# Mutating a minibinder against a dinitrogenase iron-molybdenum cofactor biosynthesis protein

The target was a dinitrogenase iron-molybdenum cofactor biosynthesis protein from Bacteroidales.

Target sequence: MKVAITSSGKELTSLPDKRFGRCNYFVIYDTENDSVEVVDNPNRDHNEGAGPAAVQLIASKGAGKIITGHLGDKAATVAKRLGMEMTPLDDNQRSVEEVIQMIRQNN

Starting binder, the first template: DFFAKNYPYNSDAFILYVYYIYLQTPGSSDDDDDAFFNYLARKARARGSKRLLKELKKLKKKKQQ

Modelled complex:
């Protein structure tokens, strides 16, 4: 399964981004291959439609789960209807790589 | 879970399905609707898919009625 994590930077040492639709990057972690793809978010500067566009983007990458901070109601509803799981970010200020380590440990 | 598992994730059919789901989901402004349509139209043009663009326009027109 692929997990999409919203990230503030390109590096896995970056902190996650609290925003969903306007986050700086998406980190796509493939739990089957233990591989990572970093995806630029082309909509980070758009005020309208960014949430649903982000859902479409990460769904097109095959993500079945989203780990992020704020997710607007319409984007959340669309993601849910597509069968995606949504998990809020922890308040522990873990880096993206630490979130990935937690995913690995939980299998 | 449903139709997402029956279509390749980067297919025209999946893109149309996501747009259909979006249109059935309330709670967006006309500006949000236009922005999302324009995002999908850009994907259709980037893929060279005139058929996808035509189908997106058809769905948008039906919703406006």
């Amino acid at each position: 399964m692929k997990v999409a994590i919203t990230s503030s930077g390109k590096e896995l040492t970056s902190l996650p981004d609290k925003r969903f639709g306007r986050c700086n990057y998406f980190v796509i972690y493939d739990t089957e291959n233990d591989s990572v793809e970093v995806v630029d978010n082309p909509n980070r500067d758009h005020n309208e439609g960014a949430g649903p566009a982000a859902v479409q983007l990460i769904a097109s990458k095959g993500a079945g789960k989203i780990i992020t901070g704020h997710l607007g109601d319409k984007a959340a509803t669309v993601a849910k209807r597509l069968g995606m799981e949504m998990t809020p970010l922890d308040d522990n200020q873990r880096s993206v790589e630490e979130v990935i380590q937690m995913i690995r440990q939980n299998n | 879970d449903f139709f997402a598992k029956n279509y390749p994730y980067n297919s025209d059919a999946f893109i149309l399905y996501v747009y259909y789901i979006y249109l059935q989901t309330p709670g967006s402004s006309d500006d949000d609707d236009d922005a999302f349509f324009n995002y999908l139209a850009r994907k259709a043009r980037a893929r060279g898919s005139k058929r996808l663009l035509k189908e997106l326009k058809k769905l948008k027109k039906k919703k406006q009625q």

All structures and binding changes here were predicted by computer, not measured in the lab.

1. Binding after Lys43→Arg was predicted to be weaker than the template's. Lys43, in the binder's third helix, had rested against the target's Gln56, whereas arginine only grazed Gln56 and Ser60. The charge was conserved, so the broader guanidinium group may simply have fitted less well.

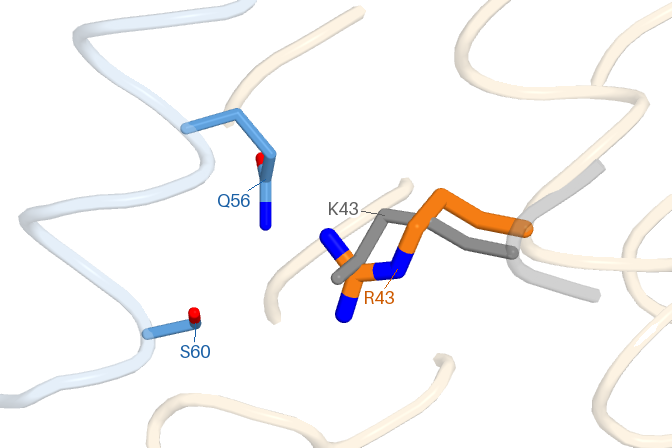
Lys43→Arg beside Gln56 and Ser60, with the old side chain in gray, the new one in orange and the target's residues in blue. Throughout, dashed lines are the polar contacts of just the one model drawn; the discussion ignores those that don't recur across predictions.

2. Against the target, the Ser28→Asn mutant was computed to perform worse than the template. In a binder loop, Ser28 had hydrogen-bonded to the target's Lys74. Asparagine kept the contact but not the bond, and the backbone hydrogen bond between binder Tyr22 and Lys74 also disappeared. The small hydroxyl probably suited this polar network better than a longer amide.

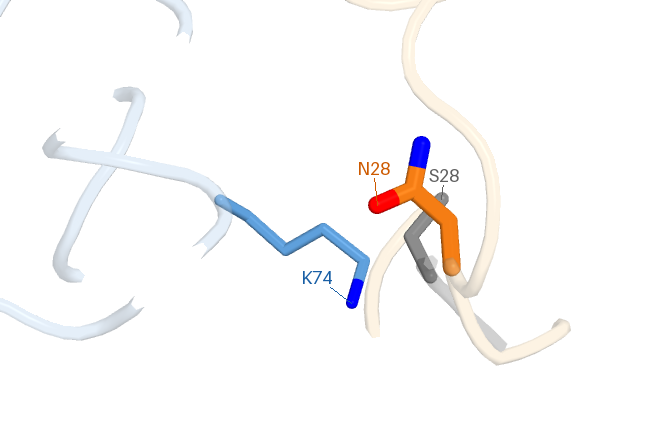
Ser28→Asn with the target's Lys74.

3. Swapping in Phe36→His and Leu40→Ile, both in the third helix, gave a weaker predicted binder. Phe36 had covered the target's Pro52 and Ala53; histidine kept Pro52, left Ala53 and hydrogen-bonded to Gln56. Ile40 touched Gln56 as leucine had. Binder Asp33 gained a salt bridge to Lys74, but Ala35 and Lys43 lost their contacts. The new polar bonds apparently did not make up for lost packing, though neither mutation could be blamed alone.

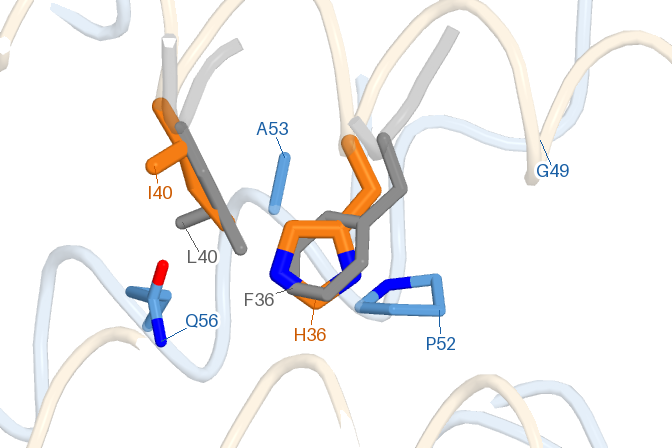
Phe36→His and Leu40→Ile with the target's Gly49, Pro52, Ala53 and Gln56.

4. Tyr22→Phe, in the second helix, likely made a poorer binder than the template, according to the prediction. Phenylalanine preserved tyrosine's packing on the target's Pro52 and Lys74 and the backbone hydrogen bond to Lys74, and it also reached Val78. The contacts therefore did not explain why removing the hydroxyl was costly.

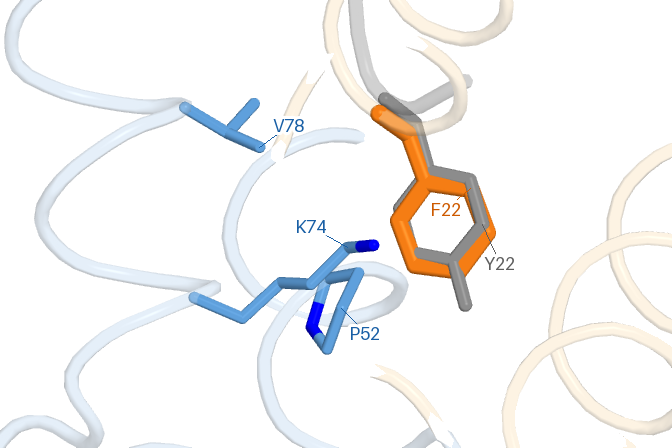
Tyr22→Phe with the target's Pro52, Lys74 and Val78.

5. Binding after Asp32→Glu was predicted to be stronger, and this mutant became the template. Asp32, in the third helix, had hydrogen-bonded to the backbone of the target's Gly49; glutamate only brushed Glu48, Gly49, Pro52 and Lys74. Binder Asp31 no longer sat close to the like-charged Glu48. Reduced repulsion may have helped, but the contacts offered no firm explanation.

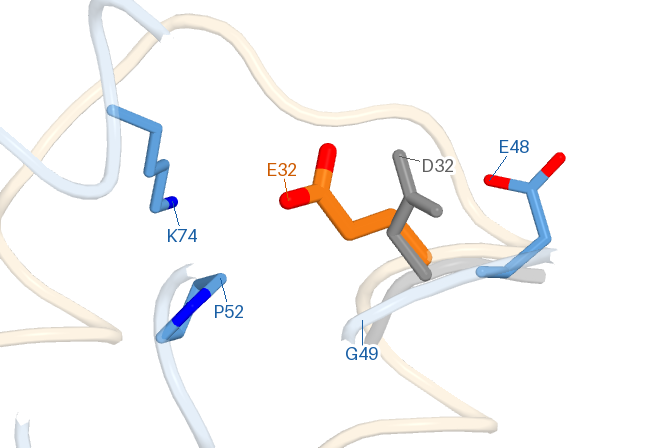
Asp32→Glu with the target's Glu48, Gly49, Pro52 and Lys74.

6. The Val18→Phe mutant performed better than the template in the model and replaced it. From the second helix, valine had touched the target's Gln56 and Leu82. Phenylalanine kept both and extended to Val55 and Val78, while binder Ile21 gave up its contact with Val78. The ring probably filled a hydrophobic patch between target helices that valine was too small to cover.

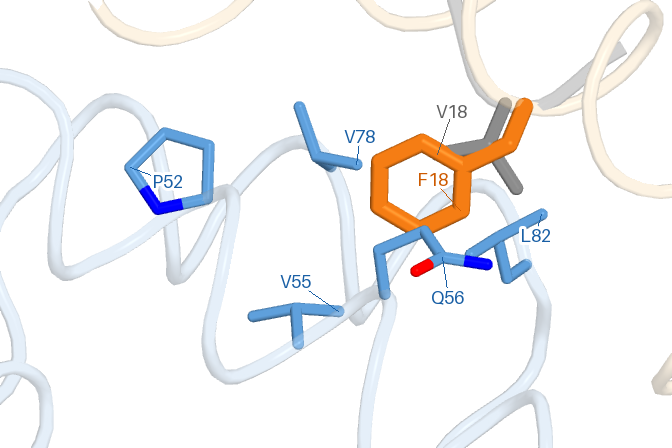
Val18→Phe with the target's Pro52, Val55, Gln56, Val78 and Leu82.

7. With Ser28→Gln and Asp33→Trp swapped in, the binder ended up far weaker in the prediction. Gln28 touched the target's Lys74 without serine's hydrogen bond. Asp33, in the third helix, had skimmed Lys74, and tryptophan found no stable partner. Binder Tyr22 and Thr25 lost their backbone hydrogen bonds to Lys74, which engaged Gly27 and Glu32 instead. This rearrangement recalled Ser28→Asn, although the tryptophan may have contributed too.

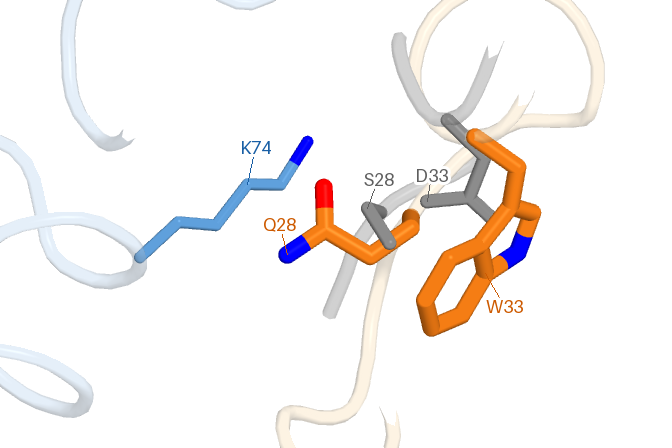
Ser28→Gln and Asp33→Trp with the target's Lys74.

8. Lys43→Ile left the binder likely on par with the template, which was retained. Isoleucine made only glancing contact with the target's Gln56, where lysine had packed. Neither that packing nor the positive charge seemed essential, so lost contact alone could not account for the earlier arginine result.

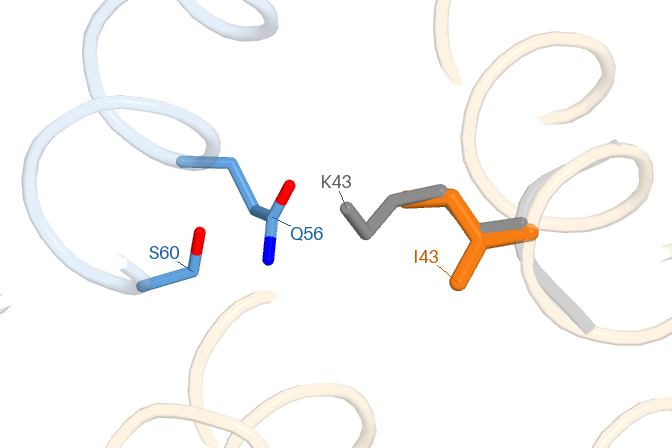
Lys43→Ile with the target's Gln56 and Ser60.

9. Predicted binding after Glu32→Thr was about the same, and glutamate stayed. In the current template, Glu32 lay near the target's like-charged Glu48. Threonine hydrogen-bonded to Glu48 instead, but binder Asp31 moved back against that residue. One repulsion may have been traded for another.

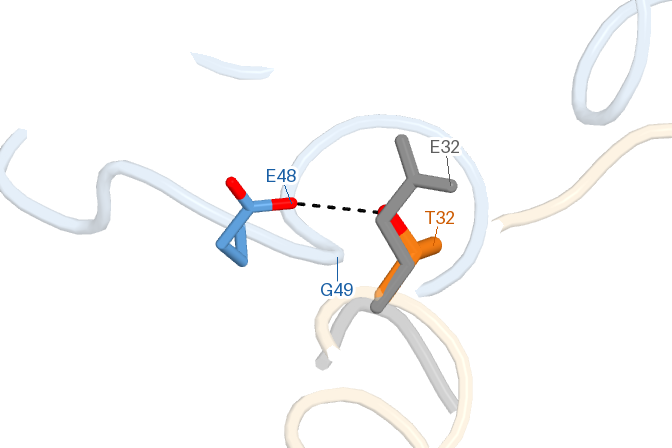
Glu32→Thr with the target's Glu48 and Gly49.

10. The mutant combining Ile15→Leu and Asp33→Ala was computed to perform far worse than the template. Ile15, in the second helix, had only grazed the target's Gln56, and Asp33 had only grazed Lys74. The model could not place the mutant reliably, leaving no new contacts to interpret. Either residue might have supported the binder's own fold.

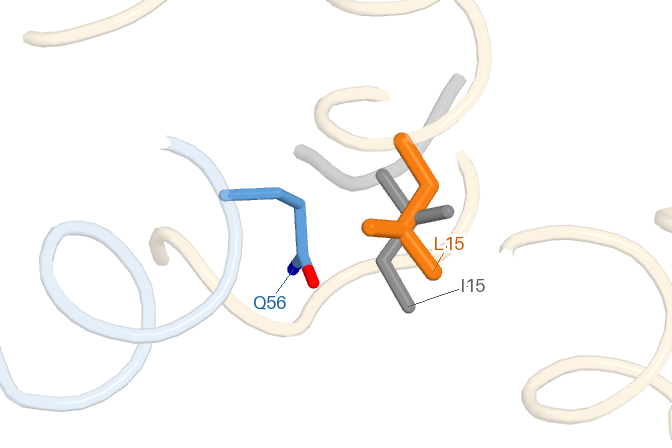
Ile15→Leu with the target's Gln56.

11. Swapping in Glu32→Tyr gave a binder predicted to be weaker. Tyrosine removed the charge near the target's Glu48 and lay against Glu48, Gly49, Pro52 and Lys74. Broader contact was thus no advantage here, perhaps because a bulky ring suited this partly charged surface less well than glutamate or threonine.

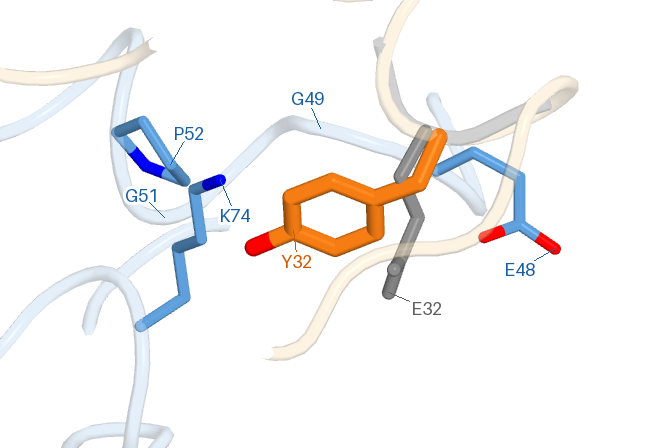
Glu32→Tyr with the target's Glu48, Gly49, Gly51, Pro52 and Lys74.

12. Asp1→Thr with Tyr22→Leu likely made a far poorer binder, and the model found no dependable way to dock it. The N-terminal Asp1 had made no lasting contact, whereas Tyr22 had sat against the target's Pro52 and Lys74. Since phenylalanine had also fared worse there, losing tyrosine was the more plausible cause, although this pair did not isolate it.

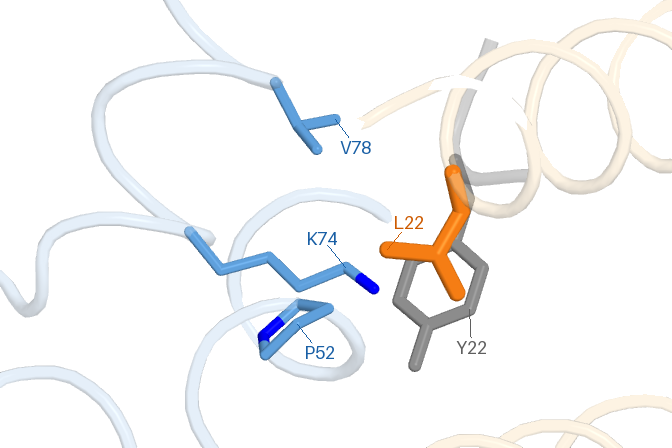
Tyr22→Leu with the target's Pro52, Lys74 and Val78.

13. Binding after Tyr9→Pro and Phe36→Val was predicted to be stronger, and both mutations entered the template. In a binder loop, proline kept tyrosine's contacts with the target's Ser60 and Gly62. Phe36 had been touching Pro52, Ala53 and Gln56; the smaller valine touched Gly49 and Pro52, and binder Phe18 now reached Pro52 as well. Asp31 replaced Glu32 as the binder's acid near Glu48. Proline may have stiffened the loop, or valine may have let Phe18 settle, but their effects could not be separated.

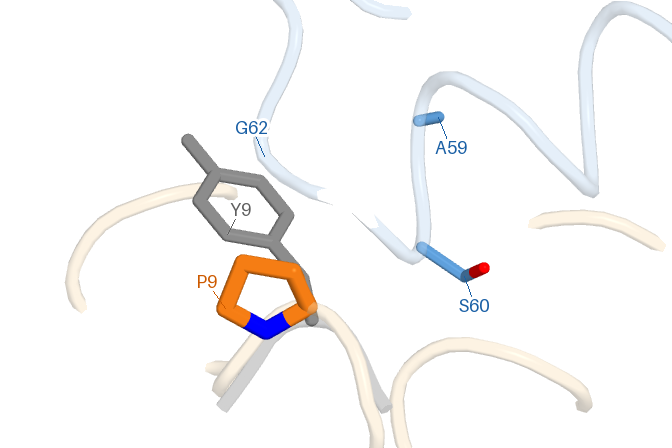
Tyr9→Pro with the target's Ala59, Ser60 and Gly62.

14. The Ile21→Val mutant performed on par with the template in the model and was not adopted. Ile21, in the second helix, had leaned on the target's Arg81. Valine did likewise and added Leu82, while binder Thr25 gained packing on Arg81. Either branched aliphatic side chain seemed adequate.

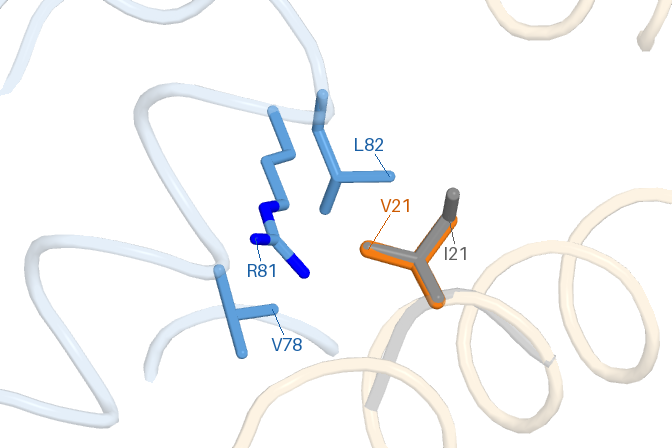
Ile21→Val with the target's Val78, Arg81 and Leu82.

15. With Tyr39→Arg swapped in, the expected result was a weaker binder. From the third helix, Tyr39 had packed against the target's Asn43, Ala53 and Gln56 and hydrogen-bonded to Gln56. Arginine bonded to Asn43 and kept Ala53 but left Gln56, while binder Phe18 lost Leu82 and Val36 lost Gly49. A flexible, charged chain probably could not replace a ring that supplied both a flat surface and a hydroxyl.

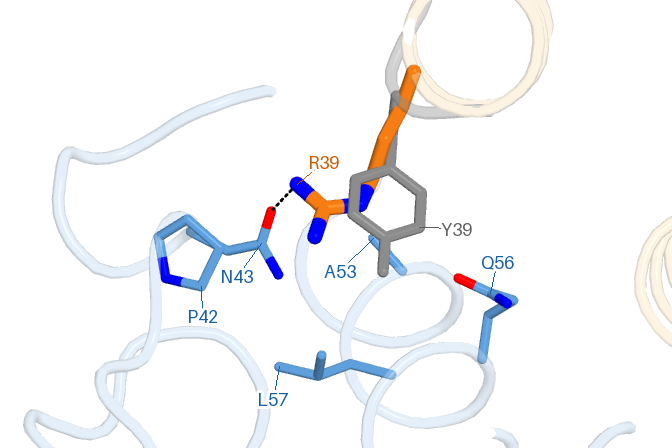
Tyr39→Arg with the target's Pro42, Asn43, Ala53, Gln56 and Leu57.

16. Lys5→Arg with Lys54→Arg left the binder likely level with the template, which stayed unchanged. These positions, in the first and fourth helices, made no persistent target contact before or after. Binder Phe3 picked up the target's Ala59 without apparent benefit. Conservative changes away from the interface would be expected to matter little.

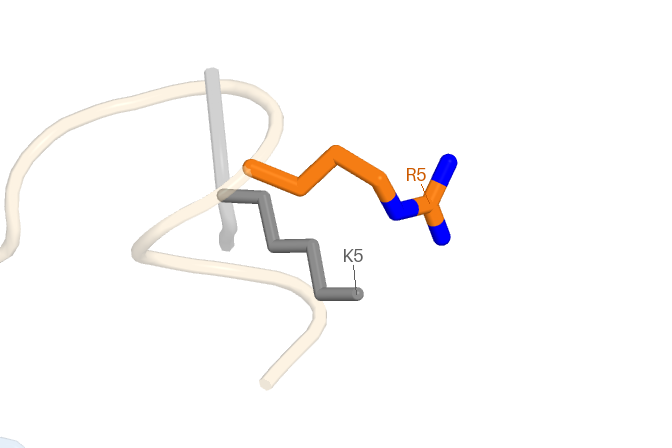
Lys5→Arg, with no target residue near enough to be drawn.

17. Binding after Ile21→Tyr was predicted to be weaker. Like valine, tyrosine kept the target's Arg81 and added Leu82, but this time binder Tyr17 and Phe18 both lost Leu82. The large ring probably crowded out its neighbors.

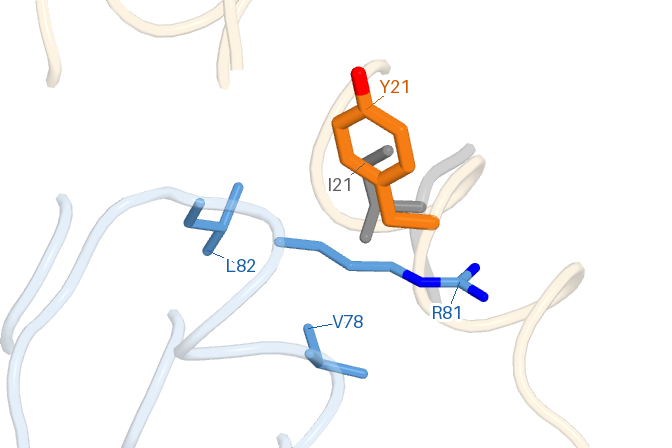
Ile21→Tyr with the target's Val78, Arg81 and Leu82.

The best design was the template from mutant 13, carrying Tyr9→Pro, Val18→Phe, Asp32→Glu and Phe36→Val. It was predicted to bind far better than the starting binder, with a confidently modelled interface.

Final sequence: DFFAKNYPPNSDAFILYFYYIYLQTPGSSDDEDDAVFNYLARKARARGSKRLLKELKKLKKKKQQ

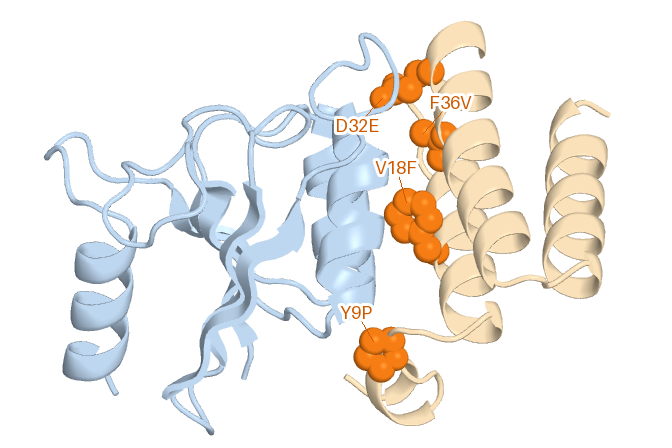
The final complex, with the target in pale blue, the binder in pale orange and the side chains that differ from the start as orange spheres.

For this target, the predictions favored a large hydrophobic ring at binder position 18, covering the target's Pro52, Val55, Gln56, Val78 and Leu82, with a modest aliphatic neighbor at 21 against Arg81. They favored tyrosine at 22, against Pro52 and Lys74, and at 39, against Asn43, Ala53 and Gln56. Around the target's Lys74, they favored serine at 28 and intact backbone hydrogen bonds from Tyr22 and Thr25. Glutamate or threonine served at 32, and lysine or isoleucine at 43. Proline at 9 and valine at 36 were supported only as a pair.

The predictions argued against bulky rings at 21 and 32, longer amides at 28, and arginine at 39 or 43. They also suggested caution at Ile15 and Asp33, which made little contact yet were changed in mutants that fared far worse. Extra contacts were not enough by themselves, and seemed most useful when they covered hydrophobic surface while leaving the Lys74 network undisturbed.